Changes to a nanobody against a Nudix hydrolase domain-containing protein

The target is a Nudix hydrolase domain-containing protein from Bacilli.

Target sequence: MFIVNVEAAINHEGKWLVIERSQKEEHAGGMLSLVGGTVELGQQPVEILESNLKREVLEEVDVEIKNVNYLYSSAFVTDKNEHVLNIVFLCEYKSGIAYPKSPDEVEDVKWMSSDQIERHSKAPVYLKESIKQAELKISLTR

Starting nanobody: EVQLVESGGGVVQPGGSLRLSCVASRILFHFFQMAWYRQTPGNQRDWLATILDSGEAAYADSVKGRFTVSRDNAKNTVYLQMNSLRPEDTALYYCRDNFGDYWGQGTLVTVSS

Folding the sequences together gives this model.
């Protein structure tokens, strides 16, 4: 059984929306990540991943997104032996002020270039990989 | 390169007011999203307020109703009006170009009797 997680690689004018995880998190506190969360079943039986993603982004950083497209997926096993399917979407910023709307989960919100992410000491490998894939997809569709 | 310079900090009594200013170099100033943060010794910087190029603003719950962010694009300046100040507002206050990821050096605000 998989826990399904969704993440948004949100682009605006060549920069990516990145959060810093709250220091209150038991693990990975202070690390950079994409905005996202665990998929939960809602009222709508279709487009569950996209609707969950839009809700999580709005709830965590108060941003609306558009052009939500599948980018890639990965899987991993947690220390508690939980199987996670992580699905990353390439998205565009539509509107809103990006700020830490859920401060118990999000310490800071910022817009970073791919070079800034690659060089950042708090950017884990999986964040760097997600942004590399997003940049590659943008270059192939231009 | 953008340089951000804060000013207007000082010592004020509880219940008082201060107005902070942040001037950006016009050559590299990106106007999309500017923010104010504060920091006490040994703690991380806390987000306070953000303002978009449109003038739309958002505030942390701890300062909502007491602090107002505004901007004057002709002067490359962002302001933080701080009213009803409390001793817990004592901190080093920073402005940030949140889109270019530039920080100022900070201006100290001390609220004490």
């Amino acid at each position: 059984m998989f826990i399904v997680n969704v993440e948004a690689a949100i682009n605006h004018e060549g920069k990516w929306l990145v959060i810093e995880r709250s220091q209150k998190e038991e693990h990975a506190g202070g690390m950079l990540s994409l905005v996202g969360g665990t998929v939960e079943l809602g009222q709508q039986p279709v487009e569950i991943l996209e609707s969950n993603l839009k809700r999580e982004v709005l709830e965590e950083v108060d941003v609306e997104i558009k052009n939500v497209n599948y980018l890639y997926s990965s899987a991993f096993v947690t220390d508690k032996n939980e199987h996670v399917l992580n699905i990353v979407f390439l998205c565009e910023y539509k509107s809103g002020i990006a700020y830490p709307k859920s401060p118990d989960e999000v310490e800071d919100v910022k817009w970073m270039s791919s070079d800034q992410i690659e060089r950042h000491s708090k950017a884990p490998v999986y964040l760097k990989e997600s942004i590399k894939q997003a940049e590659l997809k943008i270059s192939l569709t231009r | 390169e953008v340089q951000l310079v804060e000013s207007g900090g000082g010592v004020v009594q509880p219940g008082g007011s201060l107005r902070l200013s942040c001037v950006a170099s016009r050559i590299l100033f990106h106007f999309f999203q500017m923010a104010w943060y504060r920091q006490t010794p040994g703690n991380q910087r806390d987000w306070l307020a953000t303002i978009l190029d449109s003038g739309e603003a958002a505030y942390a719950d701890s300062v909502k109703g007491r602090f107002t962010v505004s901007r004057d694009n002709a002067k490359n300046t962002v302001y933080l009006q701080m009213n009803s100040l409390r001793p817990e507002d004592t901190a080093l206050y920073y402005c940030r170009d949140n889109f270019g990821d530039y920080w100022g050096q900070g201006t100290l605000v001390t609220v004490s009797s």

The structures and binding effects described here, however plausible, are computed rather than measured.

Round 1 tries F32S+Q33S in the binder's CDR1 (numbering is sequential along each chain). F32 rests against target H12, Y93 and W111, and Q33 hydrogen-bonds to the backbone of target A98. Predicted binding is far weaker than for the starting design, which is retained. No reliable pose emerges. Serine is probably too short to replace the ring or reach the backbone, though the two losses cannot be separated.

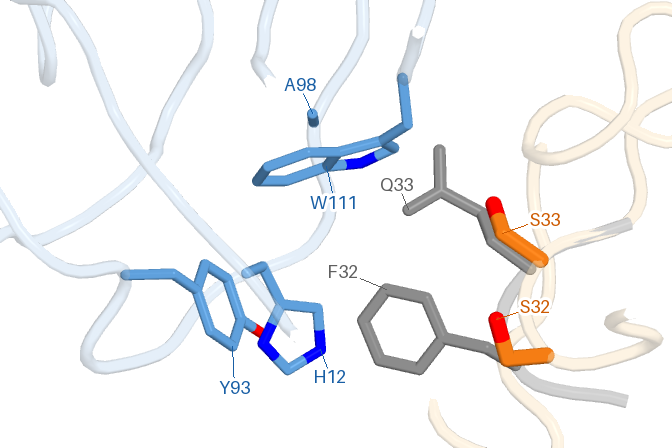
F32S+Q33S near target H12, Y93, A98 and W111, with old side chains gray, new ones orange and target residues blue. The close-ups each come from a single predicted structure, whose polar contacts are dashed; only those that persist from model to model count as bonds in the text.

Round 2 makes L52I+A58I in CDR2. Both original residues touch target I97, and A58 also meets target Y99. The variant is superior by the score, and both changes are kept. The isoleucines have the same partners, perhaps fitting this hydrophobic loop more snugly. Elsewhere, hydrogen bonds form from binder H30 to target E13 and from binder Q33 and G100 to target W111. Binder Y37 and F99 lose hydrogen bonds to target D108 and K15 respectively, and binder W47 leaves target Y99.

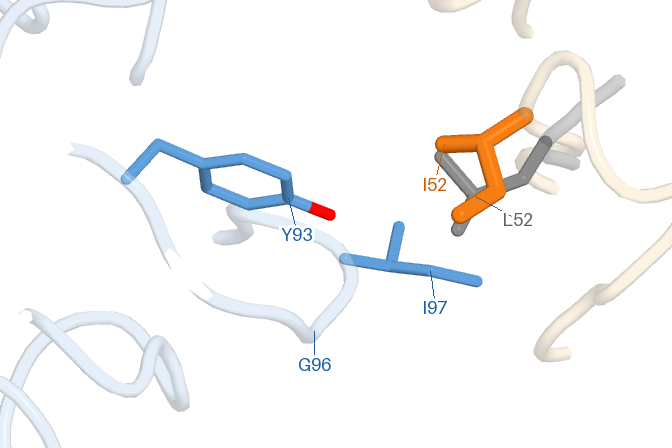
L52I beside target Y93, G96 and I97.

Round 3 introduces F29S in CDR1, where the phenylalanine has no lasting contact with the target. The predicted effect is positive, and the change carries forward. Serine finds no steady partner either, and binder H30 loses its hydrogen bond to target E13. The contacts do not explain the gain.

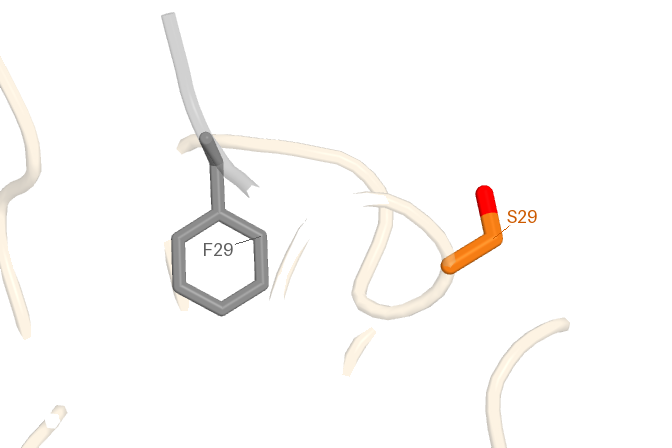
F29S, with the old binder overlaid on the new pose and no target residue near enough to draw.

Round 4 tests F32V+Y102V. Binder F32 sits against target H12, Y93 and W111, while Y102 in CDR3 only grazes target Q116. By the score, the pair is far inferior to the best design so far. The binder cannot be placed with confidence. Losing the F32 ring is the likelier cause, although neither change is tested alone.

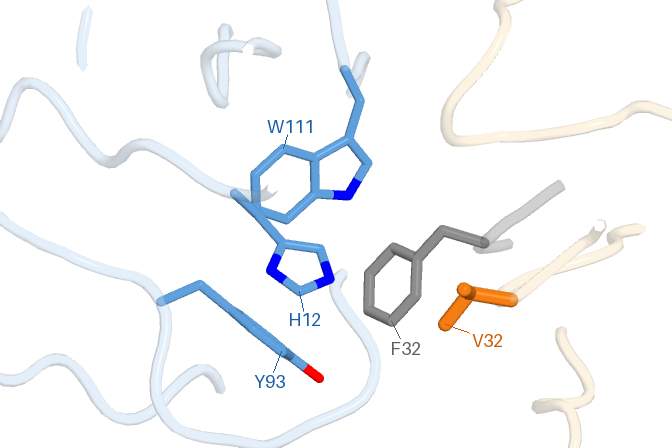
F32V beside target H12, Y93 and W111.

Round 5 brings I52P+F99I. I52 in CDR2 contacts target I97, and F99 in CDR3 lies against target H12, E13, K15 and W111. The predicted effect is strongly negative. With no dependable pose, new contacts are unknown. Proline may distort CDR2, and isoleucine may be a poor substitute for a broad, flat ring.

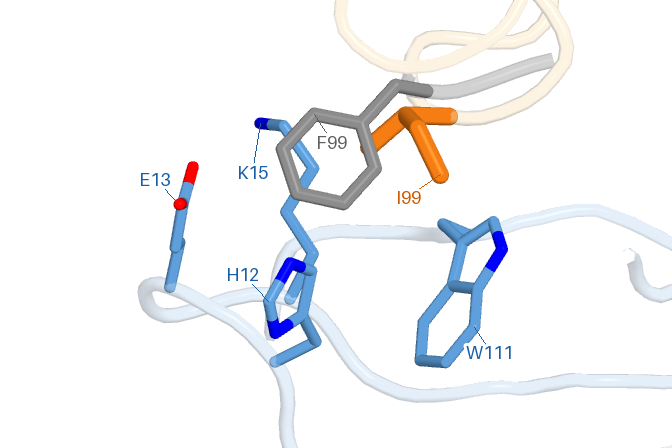
F99I overlaid on the earlier design's pose, with target H12, E13, K15 and W111.

Round 6 applies F32Y+F99L to the two binder phenylalanines that share target H12 and W111. Predicted binding is much weaker, and the model settles on no clear arrangement. Both changes look conservative, but tyrosine adds a hydroxyl that needs room and a partner, and leucine gives up the aromatic face. Either could spoil the fit.

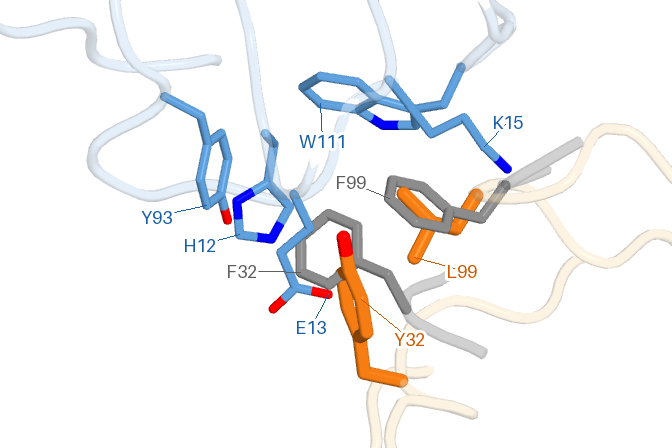
F32Y+F99L among target H12, E13, K15, Y93 and W111.

Round 7 examines I58T in CDR2, where isoleucine touches target I97 and Y99. The score is essentially unchanged, so I58 stays. Threonine keeps both contacts, suggesting that a smaller branched side chain suffices here and that some polarity is tolerated.

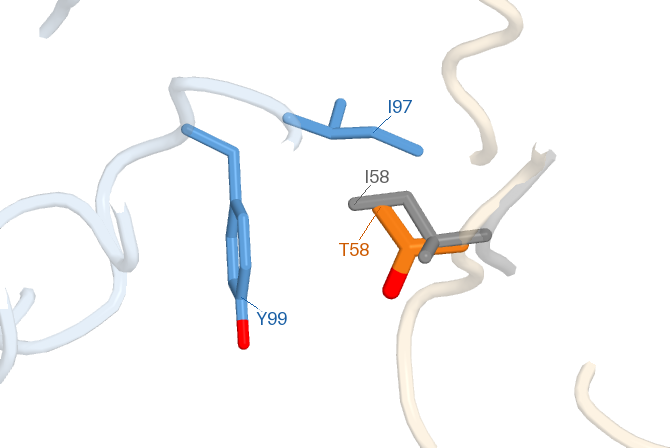
I58T beside target I97 and Y99.

Round 8 tries F32D+G100K. Binder F32 contacts target H12, Y93 and W111. The backbone of G100, in CDR3, hydrogen-bonds to target Q116 and to the backbone of target W111. The result is far inferior by the score, with no trustworthy pose. Aspartate would put a charge against aromatic rings, and lysine could crowd the site or repel target K15, so both are suspect.

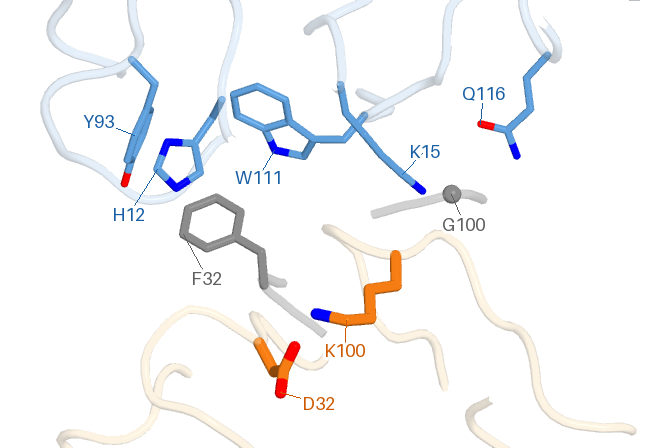
F32D+G100K with target H12, K15, Y93, W111 and Q116.

Round 9 makes F99V+D101E in CDR3. F99 covers target H12, E13, K15 and W111, while D101 lies against target K110 in a salt bridge, near the like-charged target D108. Predicted binding comes out far weaker. The binder shifts, with V99 meeting target Q116 and E101 touching target H120 and hydrogen-bonding to target S121. Binder Y37 regains its bond to target D108, but binder N98 and G100 lose theirs to target V109 and Q116 respectively. The new contacts apparently cannot replace the original CDR3 anchoring.

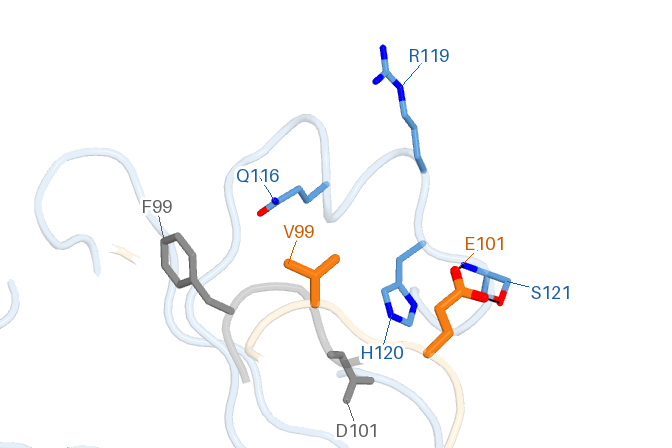
F99V+D101E, with the old binder overlaid on the new pose, near target Q116, R119, H120 and S121.

Round 10 tests T50I+G100L. T50 in CDR2 touches target I97, and binder G100 bonds through its backbone to target W111 and Q116. The predicted effect is large and negative. I50 reaches both target I97 and Y99, but L100 loses the backbone bonds and merely brushes target K15 and Q116. Binder N98 loses its bond to target V109, and binder D101 no longer rests on target K110. The losses cluster in CDR3, suggesting that leucine's bulk displaces the loop.

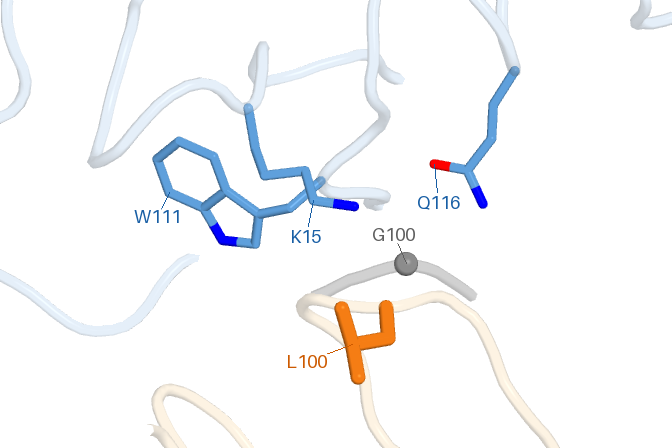
G100L beside target K15, W111 and Q116.

Round 11 introduces R96N+F99E in CDR3. R96 forms a salt bridge with target D108 near the positive target K110, and F99 lies on target H12, E13, K15 and W111. This variant is inferior by the score. In a shifted pose, N96 scarcely reaches the target and E99 pairs with target K15. Binder Q33, Y37 and Q44 gain contacts, but binder F32 leaves target Y93 and binder G100 loses both backbone bonds. The new salt bridge seems insufficient to repay the loss of the old one and the ring.

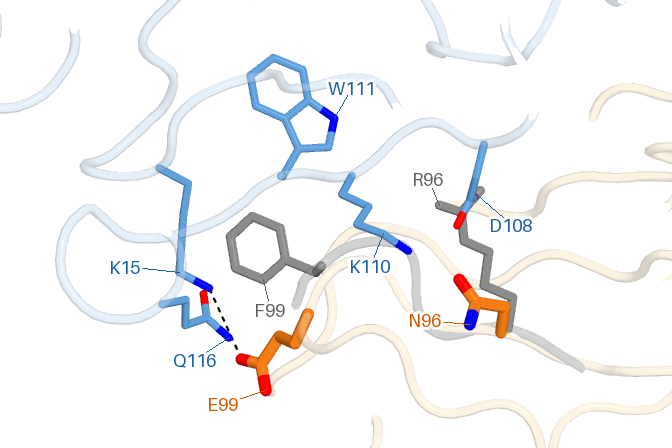
R96N+F99E, with the old binder overlaid on the new pose, near target K15, D108, K110, W111 and Q116.

Round 12 brings T50V+N98Y. Binder T50 touches target I97, and N98 in CDR3 hydrogen-bonds to the backbones of target V109 and W111. Predicted binding is stronger, making this the best design so far. V50 offers target I97 a fully nonpolar surface. Y98 leans on target V109 and keeps the backbone bond to target W111, while binder R96 now bonds to the V109 backbone. The pair plausibly adds hydrophobic packing without leaving that backbone unpartnered.

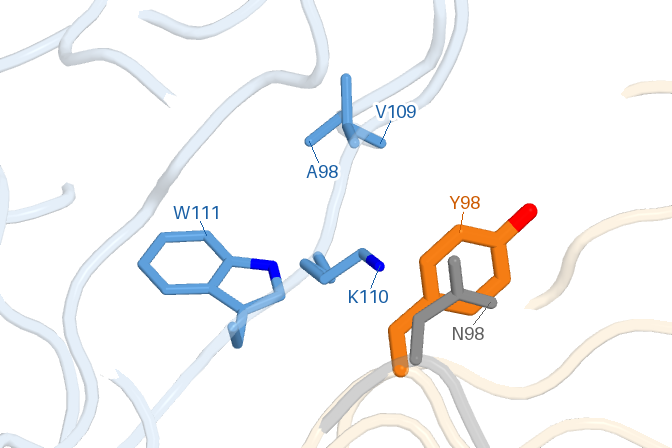
N98Y beside target A98, V109, K110 and W111.

Round 13 examines A57P in CDR2, where alanine only skims target I97. By the score it is far inferior. Proline has no persistent target contact, and neighbouring binder E56 comes away from target I97. Proline restricts the backbone and removes its amide hydrogen, which may disturb the segment that presents E56 and I58.

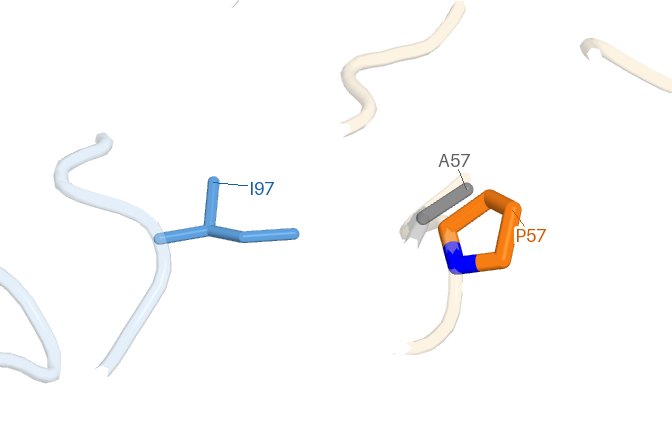
A57P beside target I97.

Round 14 applies F32I+Y98L. Binder F32 meets target H12, Y93 and W111, and binder Y98 touches target V109 and bonds to the W111 backbone. Predicted binding is much weaker. I32 hardly reaches target H12, and L98 makes only glancing contact with target A98 and W111. Binder Y37 and W47 recover their contacts with target D108 and Y99, but these apparently cannot offset the missing rings.

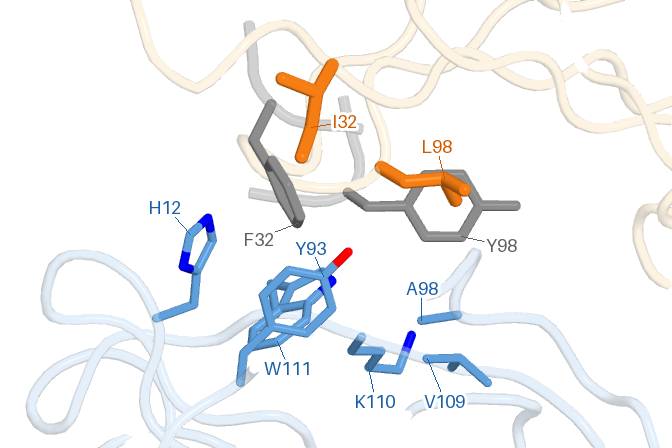
F32I+Y98L with target H12, Y93, A98, V109, K110 and W111.

Round 15 tries H30G+G100N. H30 in CDR1 lightly touches target E13, and binder G100 bonds to target W111 and Q116. The predicted effect is about neutral, and neither change is kept. Neither new residue holds a steady contact, binder Y98 loses its bond to target W111, and binder D101 parts from target K110. Renewed contacts, binder W47 with target Y99 and the binder F99 backbone with target K15, may compensate.

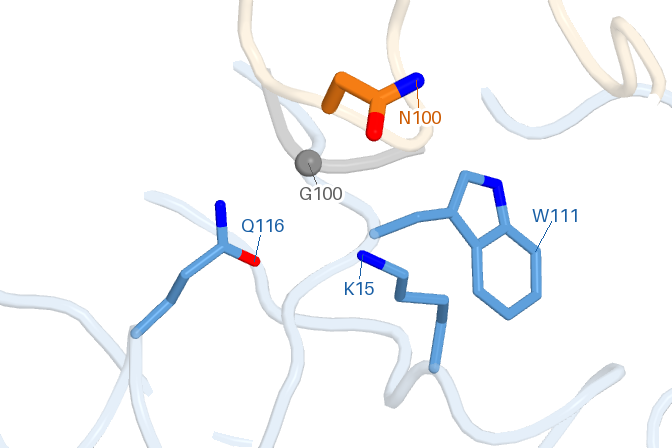
G100N beside target K15, W111 and Q116.

Round 16 makes H30Y+V50I. Binder H30 grazes target E13, and binder V50 sits against target I97. The pair is superior by the score and is kept. Y30 settles against target E13, I50 stays on target I97, and framework W47 returns to target Y99. The larger side chains probably fill the interface better, though neither can be credited alone. Isoleucine's acceptance here also points to G100L as the likelier problem in round 10.

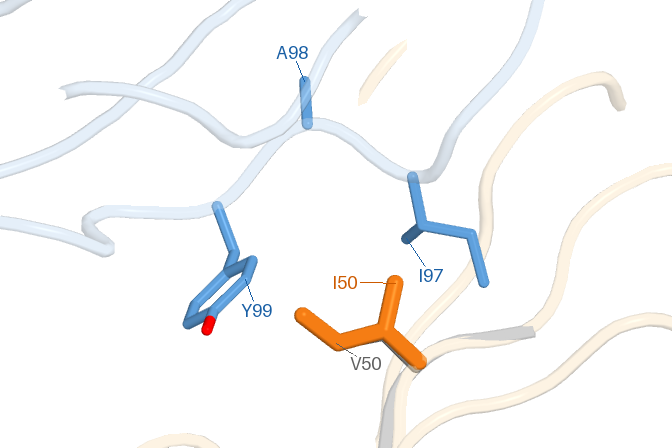
V50I beside target I97, A98 and Y99.

The best design overall comes from round 16 and carries F29S+H30Y+T50I+L52I+A58I+N98Y. Its predicted binding is far stronger than that of the start, and its interface is modelled with confidence.

Final sequence: EVQLVESGGGVVQPGGSLRLSCVASRILSYFFQMAWYRQTPGNQRDWLAIIIDSGEAIYADSVKGRFTVSRDNAKNTVYLQMNSLRPEDTALYYCRDYFGDYWGQGTLVTVSS

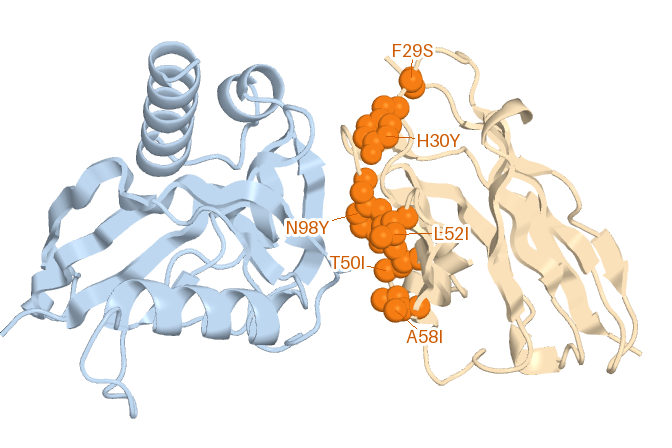
The final complex, with the target pale blue, the binder pale orange and side chains that differ from the start as orange spheres.

The predictions favor phenylalanines at binder positions 32 and 99, around target H12 and W111. Every variant replacing either is inferior, even with conservative substitutions, although each also carries a second change. For the target loop bearing I97 and Y99, they favor branched hydrophobic residues at binder 50, 52 and 58, supported by W47 and E56, with threonine tolerated at 58.

Along the target strand from D108 to W111, the favored binder has salt bridges from R96 and D101, tyrosine at 98, and backbone hydrogen bonds from 98 and 100. In CDR1, it has Q33 bonding to target A98 and W111, tyrosine at 30 against target E13, and serine rather than phenylalanine at 29. The predictions argue against proline at binder 57 and, less certainly because the changes are paired, against proline at 52, leucine or lysine at 100, and shortening Q33 or R96.